Target, a GNAT superfamily N-acetyltransferase from Aureimonas pseudogalii: MSPLVDKEASMNGTTTTLGHVDLSTAATSSETLEADGLLTSKLRIVRITTREGILRAIEIGREFHAESRYGYIPFSEAKFVRAYERLLTRPDTTLGVIVERKGEIVGVMGAEIGDYFLGTGCPIATNYFIYVSGKLRRTVLGGRIALKLMRLFIDWAKANGAHELNVHVTSGIHPAQTDKFMKRLGLQPYGGNYVIKFQS

Starting binder, a 115-residue nanobody (VHH): QVQLQESGGGLVQAGGSLRLSCAASGSLDGFYSMTWYRQAPGKQREWVATMYTSGIPIYASSVEGRFTLSRDNAKNTVYLQMNSLKPEDTAVYYCNLVINNRNYWGQGTQVTVSS

Predicted structure:
Amino acid sequence: MSPLVDKEASMNGTTTTLGHVDLSTAATSSETLEADGLLTSKLRIVRITTREGILRAIEIGREFHAESRYGYIPFSEAKFVRAYERLLTRPDTTLGVIVERKGEIVGVMGAEIGDYFLGTGCPIATNYFIYVSGKLRRTVLGGRIALKLMRLFIDWAKANGAHELNVHVTSGIHPAQTDKFMKRLGLQPYGGNYVIKFQS
Amino acid sequence: QVQLQESGGGLVQAGGSLRLSCAASGSLDGFYSMTWYRQAPGKQREWVATMYTSGIPIYASSVEGRFTLSRDNAKNTVYLQMNSLKPEDTAVYYCNLVINNRNYWGQGTQVTVSS
């Protein structure tokens, strides 16, 4: 069985907004850490455990979709909700969170742990998406949120027995800065995506 | 081998506060997660909150804004501060620690919130 969603959904790229923020200098000193704490003190990371939680995430999911290279494709709320119902029915192998700041949803992350489709016994953590609102894209706060979401994904994967963690970066949003950010977290690039779009 | 001891439970009126503690008998170095669960009579065990190695906490929507996780590494203890308690929070609260691919559980501590 492939991941929670069809191949297209499991192949959805991870988008990080940290391409606009140079994280190589972030959190490198105690002053930076204190500033980070003050900057993020109003953030709430809330796990999606109800259908209402999925519905609350629709608009930030729409925002992510619109910015991705797939933005030319009409967004489907019904498919979004159906694809992420597994956050409710499989809480041991999925994780979905929203990030709230002052009542506004500013970030979202969804992920699962499952088998590689040709094998067993080697659980792999894979993201559905990791996204920070475009409103925060060129800000230190946006960078801090993305770092928190990636760290949470890594920690959750370890705690749930994942053998490895895969981040798919196929959205087309700032791939070079995304690559730098991922490498700083210790991820290694293993290939990429090549695309040809047929005229229609 | 790690042993967990929960404490801090008790009887409290609605709107009150309690602070639960989960003390580990050994170092928490290398832990992956520390989780609080709760189980009310006749109900399935419910996940409440988890703190991961990085110190990032996540909460169930039913407790978000009212409960806060924190950790004291020197004492190998995790705390669950419970504010604005409701009768629906009445349950036995269990601490779970994942370290080195193994799960450790405490014995549970009773929290009772009277209306």
């Amino acid at each position: 069985m492939s991941p929670l969603v069809d191949k297209e959904a499991s192949m959805n790229g991870t988008t990080t907004t940290l391409g606009h923020v140079d994280l190589s200098t972030a959190a490198t000193s105690s002053e930076t850490l204190e500033a980070d704490g003050l900057l993020t003190s109003k953030l709430r990371i809330v796990r999606i455990t109800t259908r209402e939680g999925i519905l609350r995430a629709i608009e930030i999911g729409r925002e992510f979709h619109a910015e991705s290279r797939y933005g030319y494709i009409p967004f489907s709320e019904a498919k979004f909700v159906r694809a992420y119902e597994r956050l409710l029915t499989r809480p041991d192998t999925t994780l979905g969170v929203i990030v709230e700041r002052k009542g506004e949803i500013v970030g979202v992350m969804g992920a699962e742990i499952g088998d590689y489709f040709l094998g067993t016994g080697c659980p792999i953590a894979t993201n559905y998406f990791i996204y920070v609102s475009g409103k925060l894209r060129r800000t230190v706060l946006g960078g801090r949120i993305a770092l928190k979401l990636m760290r949470l994904f890594i920690d959750w994967a370890k705690a749930n027995g994942a053998h490895e963690l895969n981040v798919h970066v196929t959205s087309g949003i700032h791939p070079a800065q995304t690559d730098k950010f991922m490498k700083r977290l210790g991820l290694q690039p293993y290939g990429g995506n090549y695309v040809i779009k047929f005229q229609s | 081998q790690v042993q967990l001891q929960e404490s801090g439970g008790g009887l409290v009126q609605a709107g009150g506060s309690l602070r639960l503690s989960c003390a580990a008998s050994g170092s928490l170095d290398g832990f992956y997660s520390m989780t609080w669960y709760r189980q009310a009579p006749g109900k399935q065990r419910e996940w409440v909150a988890t703190m991961y190695t990085s110190g990032i906490p996540i909460y169930a929507s039913s407790v978000e804004g009212r409960f806060t996780l924190s950790r004291d590494n020197a004492k190998n203890t995790v705390y669950l501060q419970m504010n604005s308690l409701k009768p629906e929070d009445t349950a036995v609260y269990y601490c779970n620690l994942v370290i080195n691919n193994r799960n450790y559980w405490g014995q549970g501590t009773q929290v009772t919130v009277s209306s």

Residues are numbered sequentially along each chain, not by an antibody scheme. All structures came from modelling, and every effect on binding was predicted from them, not measured.

The site combined a target helix, running through K148 to A159, with a strand carrying R44 to R47. In the starting binder, Y52, S54 and I56 of CDR2 lay along the helix, I58 reached both helix and strand, and Y32 of CDR1 rested near the helix end. From the framework, W47 lay against target R47, and E64 formed a salt bridge with target R44. Each variant was built on the best design so far, called the reference.

## Variant 1: Y52N and S54R

The Y52N/S54R variant was predicted to associate with the target less readily than the reference. In CDR2, Y52 had covered target L152, D155, W156 and A159, while S54 had touched R151 and hydrogen-bonded to D155 through both backbone and side chain. The variant could not be placed reliably. Asparagine probably covered too little of this partly hydrophobic patch, and arginine may have been too long for the serine's niche.

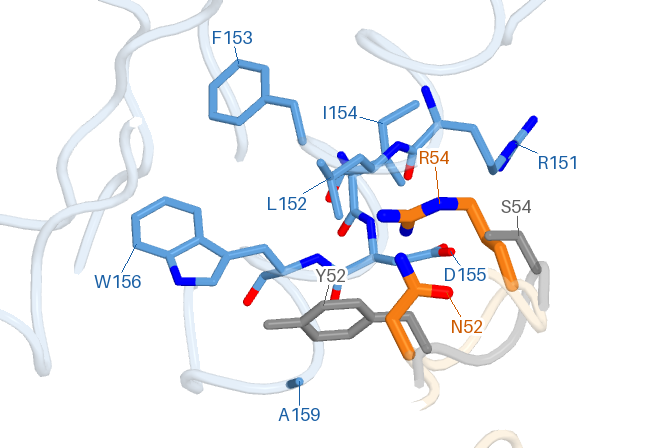
Y52N and S54R overlaid on the reference pose near target R151, L152, D155 and W156, with old side chains gray, new ones orange and target residues blue. Each close-up shows one of several predicted models, with close polar atoms joined by dashes; the text goes by what most predictions agree on, which may be fewer bonds.

## Variant 2: S54R and P57M

According to the model, S54R with P57M likely diminished binding greatly. Binder P57, also in CDR2, had only grazed target I45, and no dependable complex emerged. Arginine could in principle pair with target D155, but it would bring positive charge near R151 and remove the serine hydroxyl. Losing proline may also have loosened the loop.

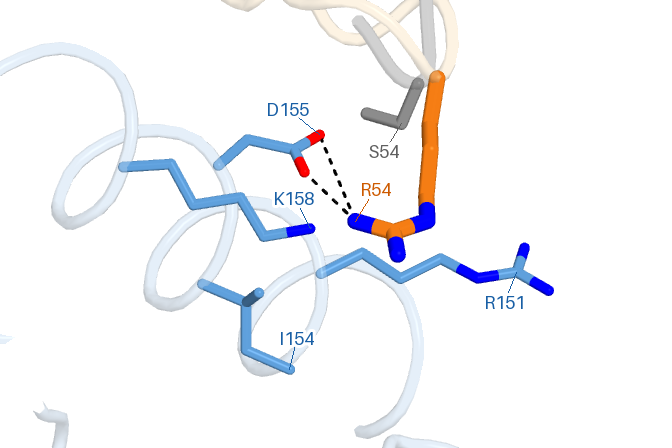
S54R with target R151, I154, D155 and K158.

## Variant 3: I58V and N103H

The I58V/N103H variant showed improved predicted binding. I58 had sat against target I45 and L152, and valine kept both while adding R47. One carbon shorter but still branched and nonpolar, it may have let CDR2 settle closer to the strand. Position 103 in CDR3 made no lasting contact as either residue, though its contribution could not be excluded. Both replacements entered the reference.

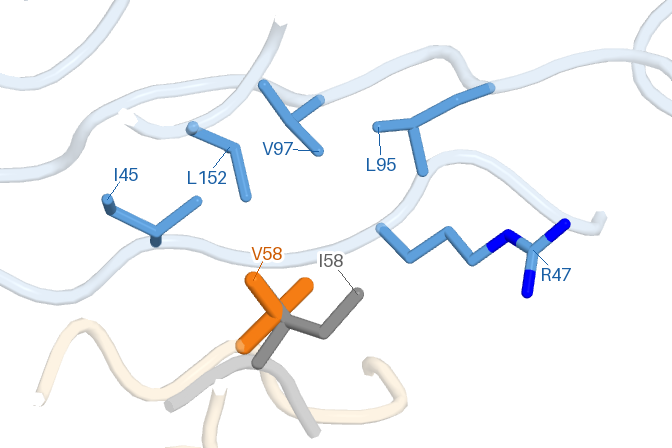
I58V among target I45, R47, L95, V97 and L152.

## Variant 4: Y32L and V58R

With Y32L and V58R in place, predicted binding was far weaker than for the reference. Binder Y32 had leaned on target K158 and A159, and V58 on I45, R47 and L152. The model found no convincing arrangement. A long, charged side chain at 58 would plausibly suit neither the hydrophobic residues nor the nearby target R47, although the smaller leucine at 32 may have contributed.

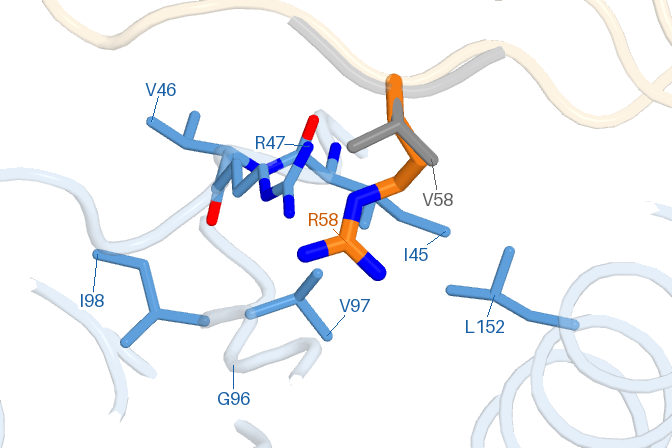
V58R overlaid on the reference pose, with target I45, R47, V97 and L152.

## Variant 5: Y52M and I56E

As a variant of the reference, Y52M/I56E was expected to be a much weaker binder. I56 had nestled against target L152 and the long side chains of K148 and R151, and the variant's position was left uncertain. Those basic residues might seem to invite glutamate, but their hydrocarbon stems and L152 probably needed a nonpolar partner. Methionine also lacked the flat ring Y52 had laid on the helix.

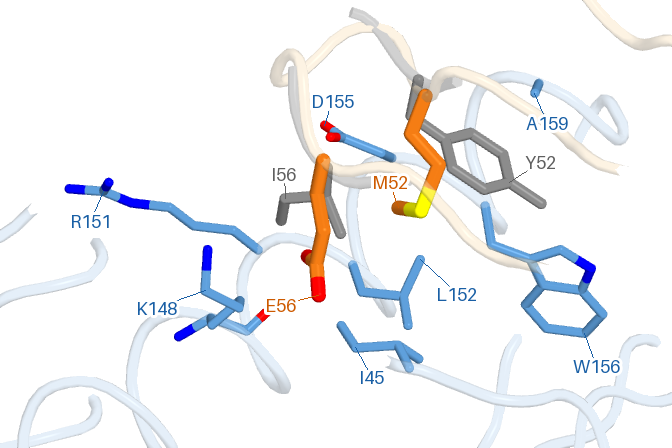
Y52M and I56E overlaid on the reference pose, with target K148, R151, L152, D155 and W156.

## Variant 6: Y32F and V58Y

The binder with Y32F and V58Y was a far weaker predicted hit than the reference. No trustworthy pose was obtained. Phenylalanine removed only a hydroxyl from the residue facing target K158 and A159, whereas tyrosine added a whole ring between I45, R47 and L152. Crowding at binder position 58 seemed the likelier cause, but the pair did not separate them.

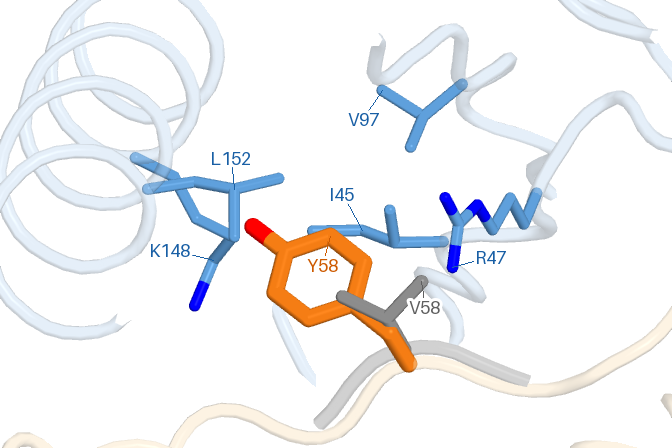
V58Y overlaid on the reference pose, with target I45, R47, V97, K148 and L152.

## Variant 7: F31T

The F31T variant was predicted to associate more readily than the reference. F31 in CDR1 had made no consistent contact, whereas threonine settled against target D155 and K158. Meanwhile, binder Y32 lost its packing with K158 and A159, and Y52 lost A159. A small polar residue apparently suited this charged stretch of helix, and the gain came despite the contacts given up. As the only replacement, F31T accounted for the improvement and was carried forward.

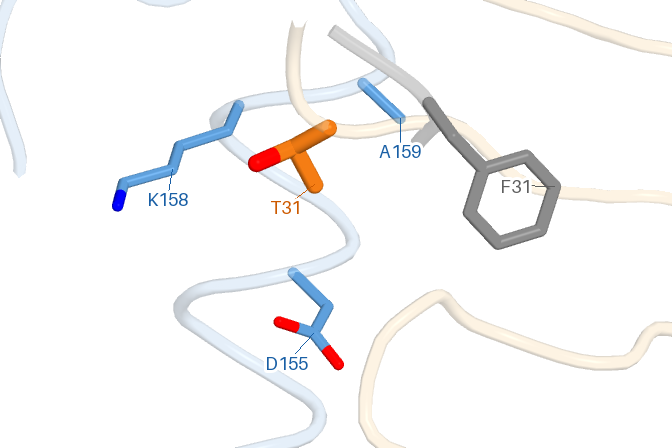
F31T with target D155, K158 and A159, the earlier binder overlaid on the variant's pose.

## Variant 8: S33W and Y52L

By the model's estimate, S33W with Y52L likely weakened binding sharply. S33 in CDR1 had merely brushed target A159, while Y52 had covered L152, D155 and W156. The variant had no well-defined placement. Tryptophan may have been too bulky near the helix end, and leucine, though hydrophobic, could not reproduce a broad aromatic face.

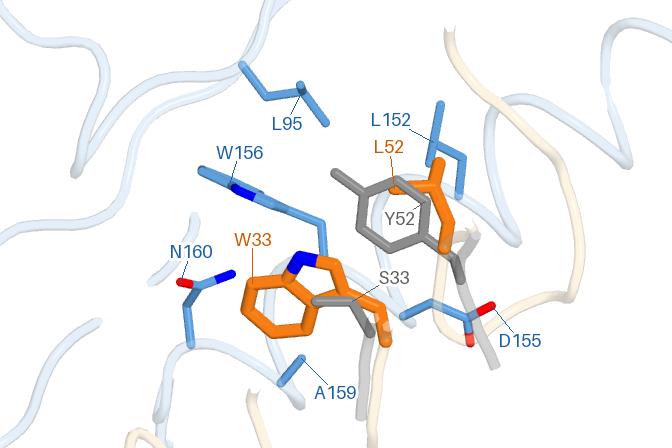
Y52L and S33W overlaid on the reference pose, with target L152, D155, W156, A159 and N160.

## Variant 9: P57V and Y59K

The P57V/Y59K variant showed greatly reduced predicted binding. Valine skimmed target I45 just as proline had. At CDR2 position 59, lysine kept the backbone hydrogen bonds to target I45 and R47 but lost tyrosine's packing on R44. An unfavorable approach between binder E64 and target E100 also disappeared, without rescuing the variant. Positive charge near target R44 was a plausible liability, as was the loss of proline's rigidity.

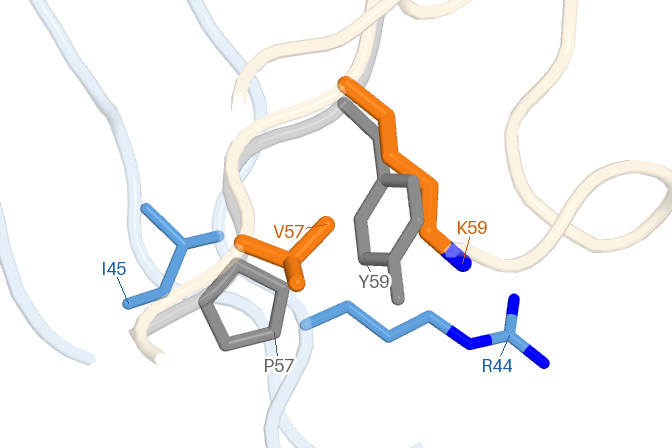
Y59K and P57V with target R44 and I45.

## Variant 10: S54V and I99F

With S54V and I99F in place, binding was computed to be much weaker than for the reference. I99 in CDR3 had been at the fringe of target A159, and the new complex could not be modelled with confidence. Valine could not supply the side-chain hydrogen bond from S54 to target D155, and phenylalanine added bulk. Either could have mattered.

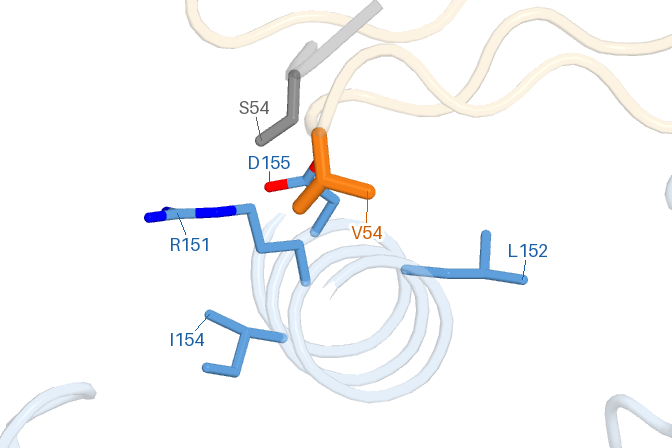
S54V overlaid on the reference pose, with target R151, L152, I154 and D155.

## Variant 11: Y59E and N101G

Built on the reference, Y59E/N101G was a stronger predicted binder. Glutamate replaced tyrosine's packing on target R44 with a salt bridge and kept the backbone bonds to I45 and R47. In CDR3, glycine gave up asparagine's contact with target N160 but retained the backbone bond to A159. Binder T31 gained target A159 and binder V98 gained N160, while E64 lost V46. Charge pairing and a closer fit at the helix end may both have helped, and both replacements were kept.

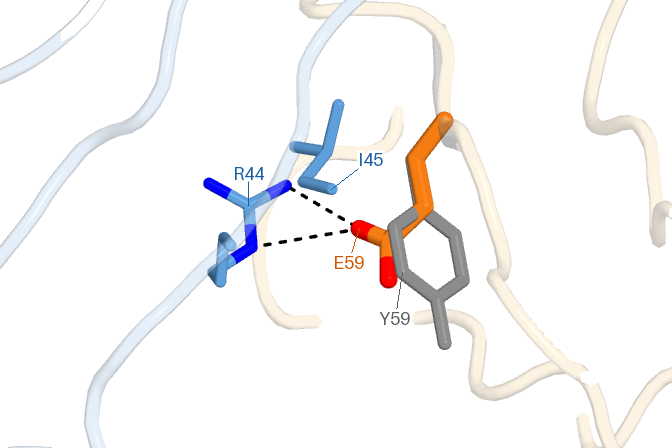
Y59E with target R44 and I45.

## Variant 12: Y32K and G101N

The binder carrying Y32K and G101N was a weaker hit than the reference in the prediction. Lysine lost the faint contact of Y32 with target A159. The restored asparagine touched target G161 instead of forming glycine's backbone bond to A159. Binder T31 also lost D155 and A159, and V98 lost N160. Asparagine had made that backbone bond in an earlier design, so the shift probably depended on the surrounding residues too.

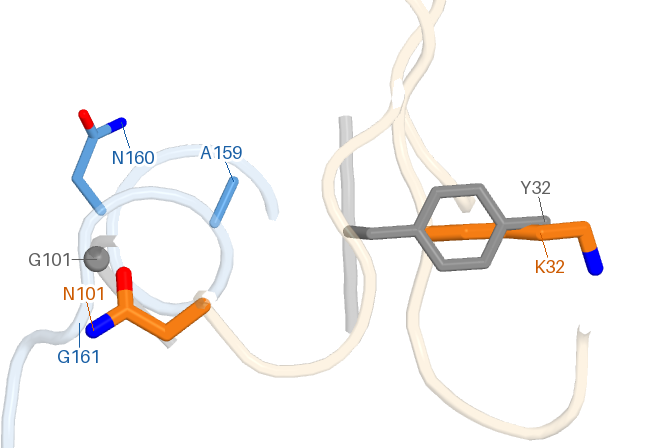
G101N and Y32K with target A159, N160 and G161.

## Variant 13: Y32E and G101S

The Y32E/G101S variant was predicted to associate far less readily than the reference. Glutamate packed against target A159, but serine lost the backbone bond there and made no stable contact. Binder T31 lost D155, K158 and A159 altogether. New contacts from binder Y52 to target A159 and from E59 to V46 did not compensate, suggesting that the seating of CDR1 and CDR3 mattered more.

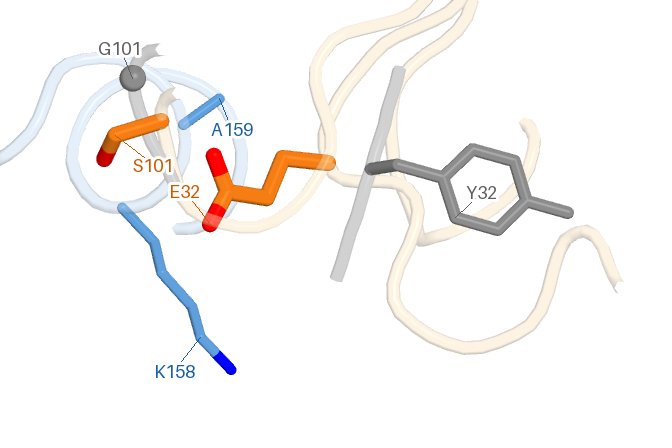
G101S and Y32E with target K158 and A159, the reference overlaid on the variant's pose.

## Variant 14: I56H and I99L

The model indicated that I56H with I99L likely reduced binding severely. It gave no reliable geometry for the complex. Leucine was a conservative change at a position that scarcely reached target A159. Histidine seemed more suspect, since it put a polar ring where I56 had fitted against target K148, R151 and L152.

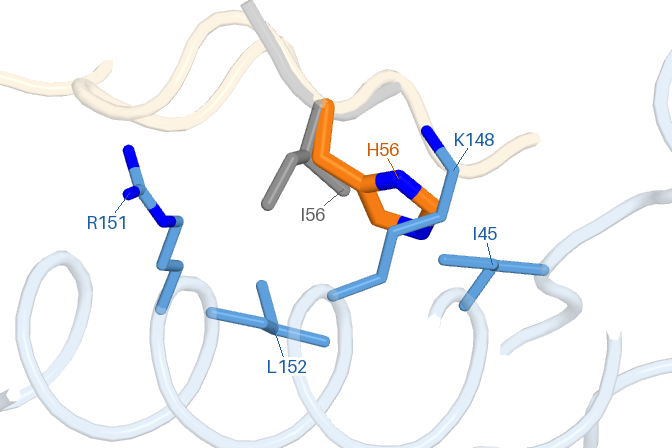
I56H overlaid on the reference pose, with target I45, K148, R151 and L152.

## Variant 15: Y52D and S54P

The Y52D/S54P variant showed much poorer predicted binding. Its placement remained unresolved. Aspartate exchanged the ring covering target L152, D155 and W156 for a negative charge close to D155. Proline has neither a backbone NH nor a hydroxyl, so it presumably could not make either of serine's hydrogen bonds to D155.

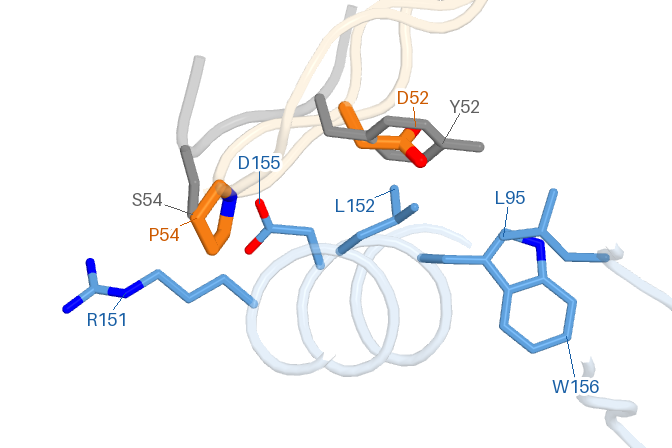
Y52D and S54P overlaid on the reference pose, with target R151, L152, D155 and W156.

## Variant 16: Y52F and E59M

With Y52F and E59M in place, expected binding fell far below that of the reference. Phenylalanine preserved the packing on target L152, D155 and W156. Methionine kept the backbone bonds to the strand but lost the salt bridge to target R44, while binder E64 regained V46. The missing charge pair was the most visible explanation, although a role for the tyrosine hydroxyl remained possible.

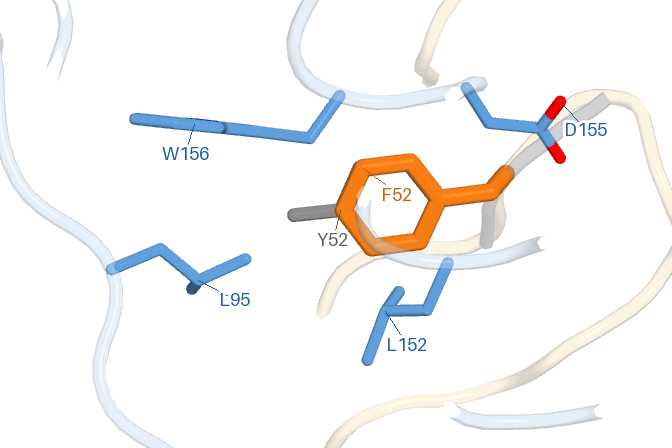
Y52F with target L95, L152, D155 and W156.

## What the target wants

The best design was variant 11, carrying F31T, I58V, Y59E, N101G and N103H. Its modelled interface was confident, and its predicted binding was far better than that of the starting binder.

Final sequence: QVQLQESGGGLVQAGGSLRLSCAASGSLDGTYSMTWYRQAPGKQREWVATMYTSGIPVEASSVEGRFTLSRDNAKNTVYLQMNSLKPEDTAVYYCNLVINGRHYWGQGTQVTVSS

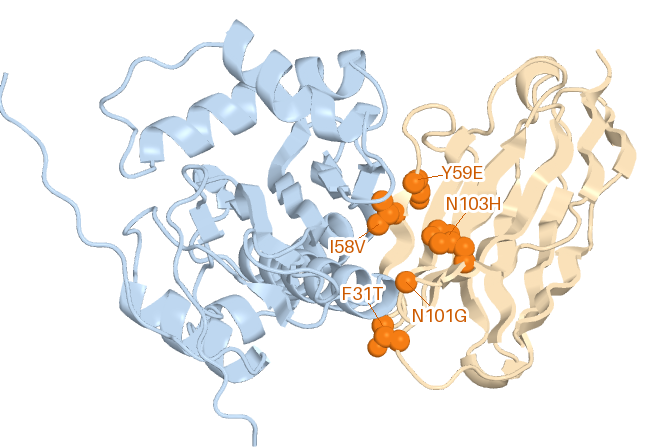
The final complex, with the target pale blue, the binder pale orange and side chains that differ from the start as orange spheres.

The predictions favored a binder whose CDR2 bridged helix and strand. On the helix, this meant tyrosine at 52 over target L152, D155 and W156, serine at 54 bonding to D155, and nonpolar isoleucine at 56. Toward the strand, they favored compact valine at 58 and glutamate at 59, which combined backbone pairing with a salt bridge to target R44. Framework W47 remained against target R47.

Near the helix end, they favored small residues, with threonine at 31 and glycine at 101. The backbones of binder N100 and G101 bonded to target A159, and binder V98 rested on N160.

They disfavored variants that lost the tyrosine at 52 or the serine at 54, made 56 polar, enlarged 58, or put lysine or methionine at 59. Only F31T was tested alone, so the other preferences remained inferences from paired replacements.